How a nanobody meets a DUF538 domain: swaps at the interface, worked through one at a time

The target is a DUF538 domain-containing protein from a eukaryote, possibly one domain of a longer chain. The binder is a nanobody, a single antibody domain that meets its target mainly through three loops, CDR1, CDR2 and CDR3. Residues are numbered sequentially along each chain shown. The structures and the binding outcomes here are all computed, not measured, so whether any of these designs really binds is unknown.

Target sequence: MALIADELRAKAEVYYGDDICQQCTQLLLKEAGLPNGLLPLKDLIECGYVQETGYVWLKQKKRVDHVFQSLGRLVSYGTEITGYAEKGRIKKVKGIKTRELMVWVPVEEIALDEPATGKLICKSIAGITRTFPASAFHIPEKENQKKNFAAPKPVVLMEGAPQVVKNN

Starting nanobody: EVQLQESGGGLVQAGGSLRLSCAASGRTSRIYATGWFRQAPGKEREFVAEITKFFLTTYYADSVKGRFTISRDNAKNTVYLQMNSLKPEDTAVYYCAAILLGDEDYTYWGQGTQVTVSS

Co-folded model of the target and the binder:
Amino acid sequence: MALIADELRAKAEVYYGDDICQQCTQLLLKEAGLPNGLLPLKDLIECGYVQETGYVWLKQKKRVDHVFQSLGRLVSYGTEITGYAEKGRIKKVKGIKTRELMVWVPVEEIALDEPATGKLICKSIAGITRTFPASAFHIPEKENQKKNFAAPKPVVLMEGAPQVVKNN
Amino acid sequence: EVQLQESGGGLVQAGGSLRLSCAASGRTSRIYATGWFRQAPGKEREFVAEITKFFLTTYYADSVKGRFTISRDNAKNTVYLQMNSLKPEDTAVYYCAAILLGDEDYTYWGQGTQVTVSS
């Protein structure tokens, strides 16, 4: 699927491999305030991010069909997923479909409710809008997963830290 | 590898302002967060401010909230610390530091720039 234009790739930060792509995805979701389980992707081979526009893409080896147990909802994540990310929202989504009765319906936008109500709004291209508790897309964090990446600290005491820093 | 270079330090009167710059070079796409720390003589290094990659989320130490502003210019790979309403207590060597993707803490540091606030 040729969703990623050469012009966008030239402006993008591109990463390869599952480990770094999963890390980038999780950090993006966290900064956006979106649930950490929103994108349960597997075997990522490439991801990209364009700072100017918030454009993101994710390539995974195979389509992933995932059931969100608390909702009883089946969602399909294609091999290529794209969208425009901003705080609280991913717009113009491509590559994600939800099961409505007996058909797959493409998801167009995923957003936190405003004002903050703890709800997530999913809009589909057929005019279907569904509201869910955001917690339904949250993966419970174990203590060793709570802090995947550096968390800001109000005061950092760096006892024994070297004073001299070498550059070059 | 990532290199960080601070600039903009100097001497300023209490109540004055300074703007520090942290220019990044090398593998800058690997930087997830950039922060400022400071160390006064005889004291431990302390956190001042941090800005993150995706949505430029900012964090500040309580002692500088409302007076200092951290920002980033992606085109120049430069992070700024605007310091307003400076106090003698702000006198310190200010260090720029970076957290890389996949790391949990700051692993790259600049050389530091002296800020001196006279009464």

In the starting model, CDR2 does much of the work. The binder's Phe54 sits against the target's Cys24, Leu27, Leu28, Glu31 and Tyr49, and its backbone hydrogen-bonds to Glu31, Tyr49 and Gln51. Beside it, Phe55 lies against Glu31, Ala32, Ala85, Glu86 and Lys87. Lys53 forms a salt bridge with the target's Glu13, and Thr52 hydrogen-bonds to Glu31. From CDR1, Tyr32 reaches Leu27 and Glu31, while the backbone of Ser29 bonds to Tyr15. From CDR3, Leu101 covers Tyr15, Ile20 and Cys24, and the backbone of Gly102 bonds to Gln23. This is the first baseline; each design below is compared with the baseline of its moment.

Q: Asp105, in CDR3, comes only marginally near the target's Ala150. What does D105E do, keeping the acid but lengthening the side chain?

A: The swap is expected to leave affinity about the same, so the baseline stays. Glu105 has no lasting contact with the target. Asp105 had little to lose, which probably explains the flat result.

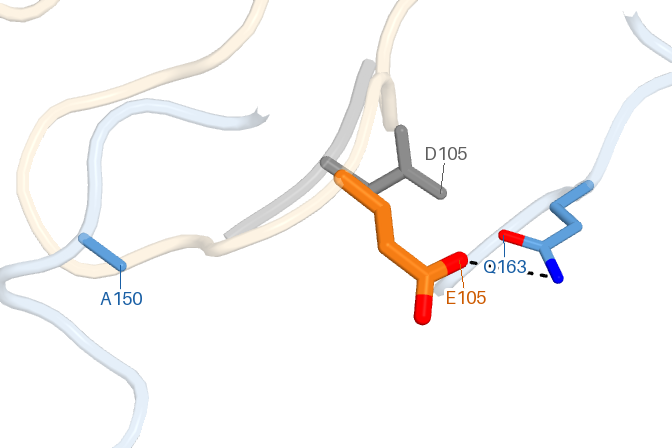
Close-up of D105E, with the old side chain in gray, the new one in orange and the target's residues, Ala150 and Gln163, in blue. These views use one predicted model apiece and draw its polar contacts as dashes; the text counts only contacts that most of the models share.

Q: Two neighbouring aromatics in CDR2 become aliphatic together, F54I and F55L. How does the pair fare?

A: This design is expected to reduce affinity, and the baseline is kept. Ile54 no longer touches the target's Cys24, Leu27 or Leu28, and its backbone loses the bond to Gln51. Leu55 keeps most of its neighbours but not Lys87. The smaller side chains probably cover less of the hydrophobic patch. The binding pose also differs, and the two swaps cannot be judged separately.

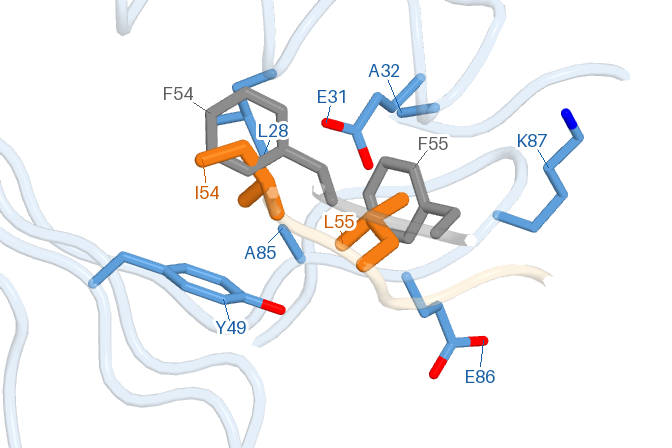
Close-up of F54I and F55L, with the target's Leu28, Glu31, Ala32, Tyr49, Ala85, Glu86 and Lys87.

Q: Still in CDR2, T52L trades a polar side chain for a hydrophobic one, and L56G removes a side chain that hardly meets Glu31. What comes of the two together?

A: Together they are expected to enhance affinity, and both are carried into the new baseline. Leu52 gives up Thr52's hydrogen bond to the target's Glu31 and rests against that residue instead. The backbone of Gly56 now bonds to Glu31, as do the backbone and side chain of Thr57, and Lys53's backbone gains a bond to Gln51. Tyr32 and Phe54 lose their contacts with Glu31. The added hydrogen bonds may outweigh those losses, but nothing here shows which swap matters more.

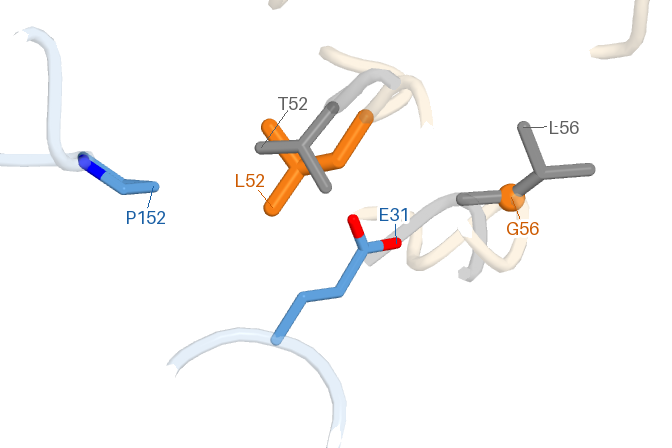
Close-up of T52L and L56G, with the target's Glu31 and Pro152.

Q: Gly102, in CDR3, meets the target only through its backbone's bond to Gln23. What happens when G102L gives it a hydrophobic side chain?

A: Higher affinity is predicted: the swap is expected to enhance it, and Leu102 joins the baseline. The backbone bond to Gln23 survives, and the new side chain lies against the target's Asp19, Ile20 and Gln23. Covering Ile20 with a hydrophobic group is a likely reason. Elsewhere, Arg30 also reaches Ile20, and Lys53 gains a hydrogen bond to Tyr15.

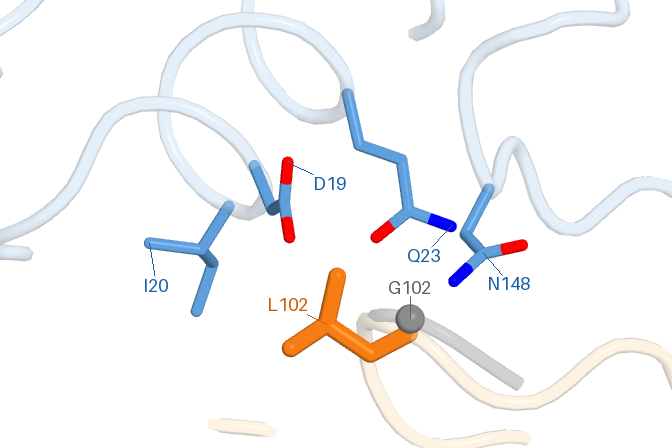
Close-up of G102L, with the target's Asp19, Ile20, Gln23 and Asn148.

Q: Glu50 lies in CDR2 but has no lasting contact with the target. Does removing its charge, by E50Q, matter?

A: Little change is predicted; the swap is expected to hold affinity about level, and the baseline stands. Gln50 has no steady partner on the target either, which fits the result.

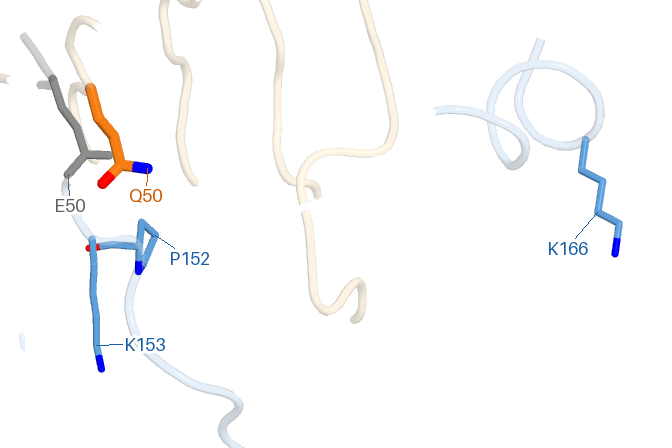
Close-up of E50Q, with the target's Pro152, Lys153 and Lys166.

Q: In the baseline, Ser29 touches the target's Glu13 and its backbone bonds to Tyr15, while Lys53 holds a salt bridge with Glu13. What do S29L and K53H do together?

A: The pair is expected to reduce affinity and is not kept. Leu29 loses both of Ser29's contacts. His53 still hydrogen-bonds to Glu13, but the salt bridge is gone, and so is the bond to Tyr15. Histidine is mostly uncharged at neutral pH, so it probably answers the acidic Glu13 less well than lysine. Leu102's backbone bond to Gln23 is lost too, and the share of each swap is unknown.

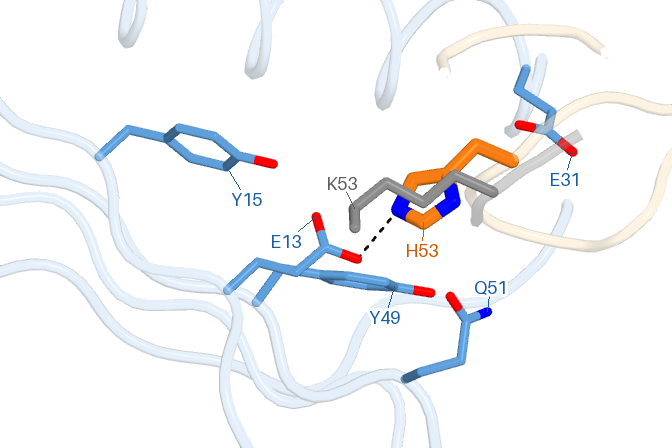
Close-up of K53H, with the target's Glu13, Tyr15, Glu31, Tyr49 and Gln51.

Q: Now S29Y puts a large aromatic in CDR1, while G56L restores the leucine of the starting design in CDR2. Which way does this design go?

A: It is expected to reduce affinity, so the baseline remains. Tyr29 does well on paper, keeping Ser29's contacts and adding one with the target's Tyr15. At the other site, Leu56 loses the backbone bond to Glu31, and Thr57's backbone loses its own. Those lost bonds may be the cost, even though Tyr32 and Phe54 regain contact with Glu31. The swaps were made together, so this stays a guess.

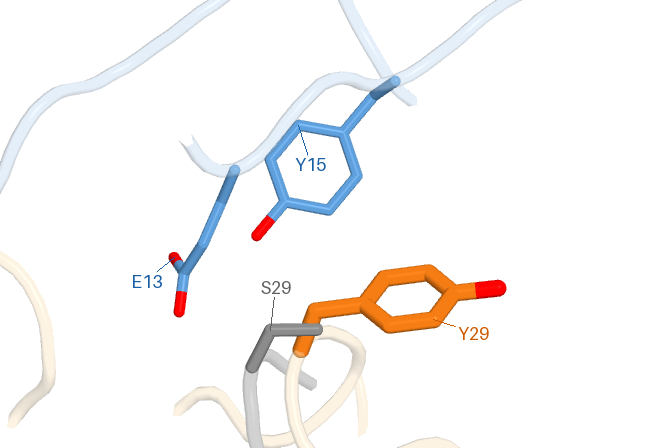
Close-up of S29Y, with the target's Glu13 and Tyr15.

Q: Leu100, in CDR3, has no steady contact with the target. Can L100F, a bigger hydrophobic side chain, find one?

A: No contact appears, and the swap is expected to keep affinity about where it was. The baseline is unchanged. Size seems to count for little at a position that does not reach the target.

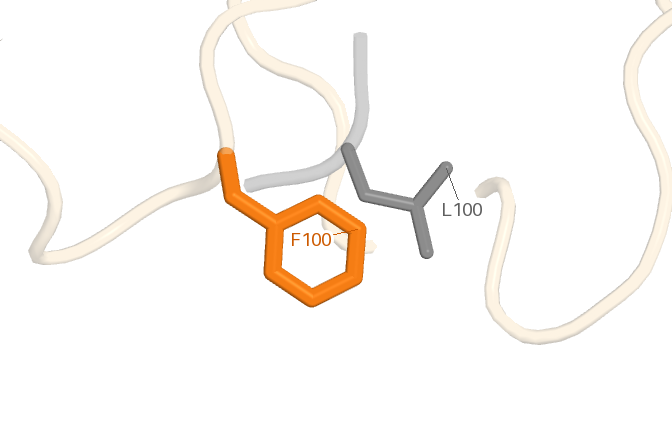
Close-up of L100F, with no target residue close enough to be drawn.

Q: Arg30 rests on the target's Ile20, and Phe54 fills the patch of Cys24, Leu27, Leu28 and Tyr49. What follows from R30H with F54D?

A: This design is expected to reduce affinity by a large margin, and the baseline stays. The model no longer places the nanobody reliably on the target, so there are no new contacts to read. A charged aspartate is a poor match for a hydrophobic patch with Glu31 close by, which may be much of the trouble. The part played by His30 cannot be separated.

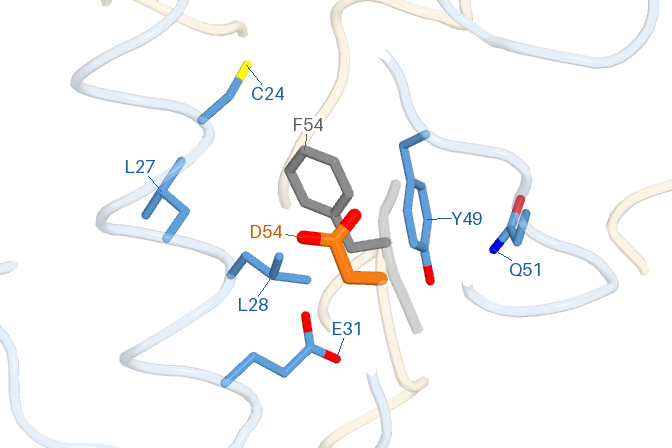
Close-up of F54D, with the target's Cys24, Leu27, Leu28, Glu31, Tyr49 and Gln51.

Q: Leu102 covers Asp19, Ile20 and Gln23. Does an aromatic do the same job, with L102F?

A: Its contacts are the same, yet the swap is expected to reduce affinity, and Leu102 stays in the baseline. Phe102 touches the same three target residues and keeps the backbone bond to Gln23. The one listed loss is Ser29's contact with Glu13, elsewhere in the interface. The contacts do not really explain the result.

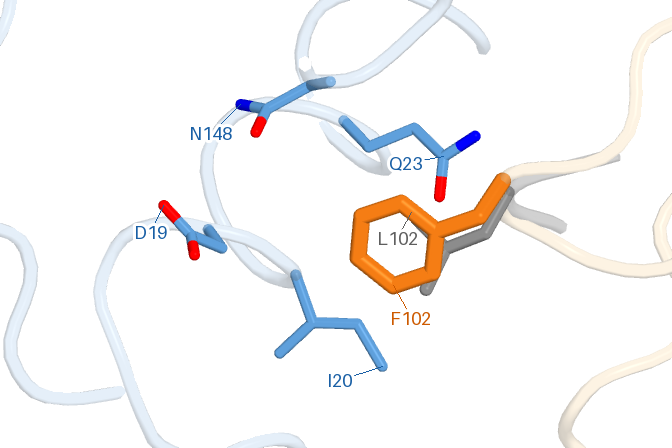
Close-up of L102F, with the target's Asp19, Ile20, Gln23 and Asn148.

Q: F54Y keeps the aromatic ring and adds a hydroxyl, while L102E puts a charge where the hydrophobic leucine was. What is the net effect?

A: None to speak of: the design is expected to leave affinity roughly unchanged, and neither swap is kept. Tyr54 holds on to Leu27, Leu28, Tyr49 and all three backbone bonds, losing only Cys24. Glu102 gives up nearly everything, with just a marginal approach to Ile20. New contacts from Tyr32 to Phe149 and from Phe47 to Pro152 may compensate, but the contacts alone do not settle it.

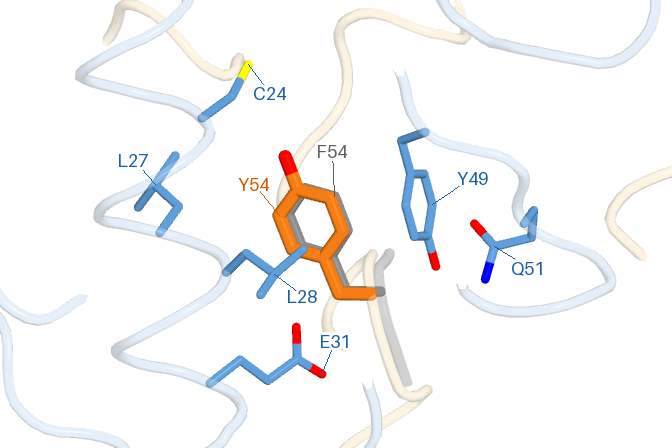
Close-up of F54Y, with the target's Cys24, Leu27, Leu28, Glu31, Tyr49 and Gln51.

Q: Leu101, in CDR3, lies against Tyr15, Ile20 and Cys24. What does L101I do, changing only the shape of a hydrophobic side chain?

A: The swap is expected to enhance affinity, and Ile101 enters the baseline. It keeps Tyr15 and Cys24, leaves Ile20, and picks up the target's Gln23 and Leu27. The hydrophobic contact with Leu27 may help. It has to make up for two losses, Phe54's contact with Cys24 and Leu102's backbone bond to Gln23.

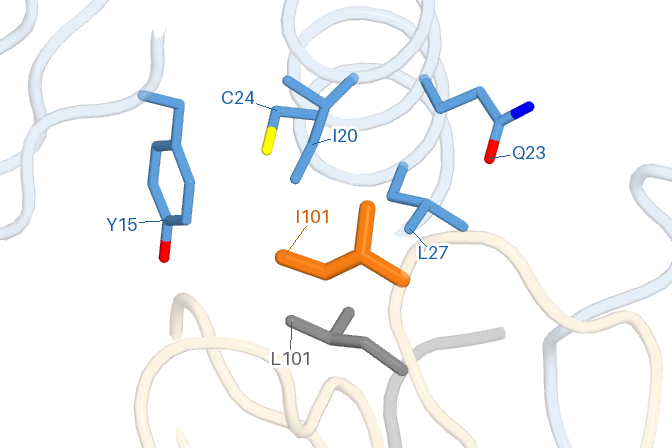
Close-up of L101I, with the target's Tyr15, Ile20, Gln23, Cys24 and Leu27.

Q: Glu104, in CDR3, comes loosely near Lys147, Asn148 and Phe149. What if E104D shortens the acid?

A: Affinity is expected to stay about the same, and the baseline holds. Asp104 settles against the target's Lys147 but leaves the other two. Both residues carry a negative charge near a lysine, which may be why so little changes.

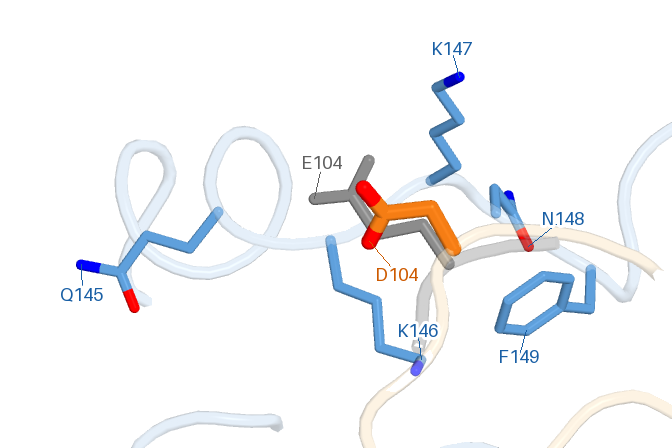
Close-up of E104D, with the target's Gln145, Lys146, Lys147, Asn148 and Phe149.

Q: Phe55 touches Leu28, Glu31, Ala32, Ala85, Glu86 and Lys87. Is there anything to gain from the larger ring of F55W?

A: Nothing clear is predicted, as the swap is expected to leave affinity near the baseline, which stays. Trp55 repeats every contact of Phe55, including the backbone bond to Glu31. Small gains by Arg30, Phe47 and Phe54 come with the loss of Thr57's contact with Lys87. An aromatic of either size seems to serve here.

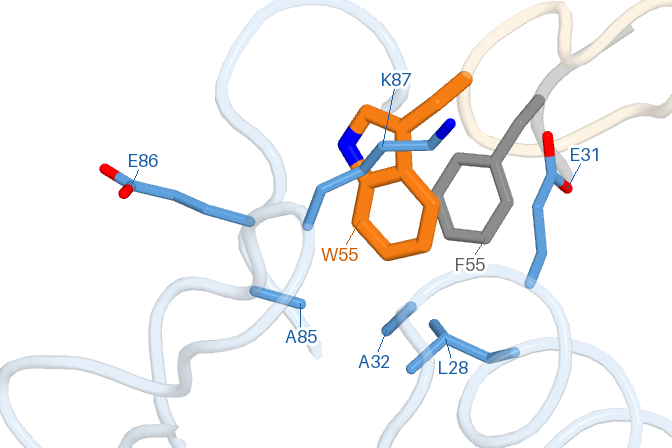
Close-up of F55W, with the target's Leu28, Glu31, Ala32, Ala85, Glu86 and Lys87.

Q: With Ile101 now next door, does L100F behave any differently?

A: Once more the swap is expected to make little difference to affinity, and Leu100 stays. Phe100 still has no steady contact with the target. Arg45 gains one with Met158, without a visible benefit.

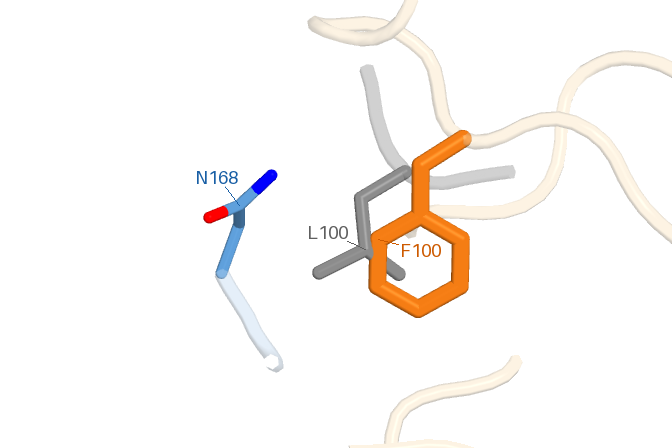
Close-up of L100F in the later baseline, with the target's Asn168.

The best design overall is therefore the baseline that holds Leu52, Gly56, Ile101 and Leu102. Compared with the starting nanobody, it is expected to enhance affinity by a large margin.

Final nanobody: EVQLQESGGGLVQAGGSLRLSCAASGRTSRIYATGWFRQAPGKEREFVAEILKFFGTTYYADSVKGRFTISRDNAKNTVYLQMNSLKPEDTAVYYCAAILILDEDYTYWGQGTQVTVSS

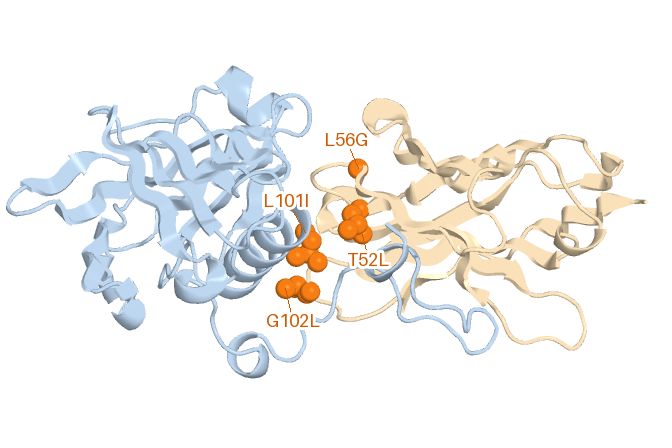
The whole final complex, with the target in pale blue, the binder in pale orange and the side chains that differ from the start as orange spheres.

What does this target want from a binder? The predictions favor an aromatic at 54, against Leu27, Leu28 and Tyr49. Tyrosine appears tolerable there, while isoleucine and aspartate both came in designs that lost, each with a second swap. Position 55 also suits an aromatic, with phenylalanine and tryptophan about equal. Near the target's acidic Glu13, lysine at 53 looks better than histidine, though that comparison also changed Ser29. Around Glu31, Leu52 and Gly56 work well as a pair, and the design that put leucine back at 56 lost, though it also changed Ser29.

In CDR3, a hydrophobic side chain suits 101, with isoleucine favored over leucine. At 102, leucine is favored over both glycine and phenylalanine; glutamate was tried only alongside F54Y, with no clear change. Swaps at 50 and 100, which lack steady contact with the target, are predicted to do little, as are those at 104 and 105, where contact is loose. What to avoid, on these predictions, is shrinking the aromatics at 54 and 55 together, putting an acid at 54, or giving up the lysine that faces Glu13.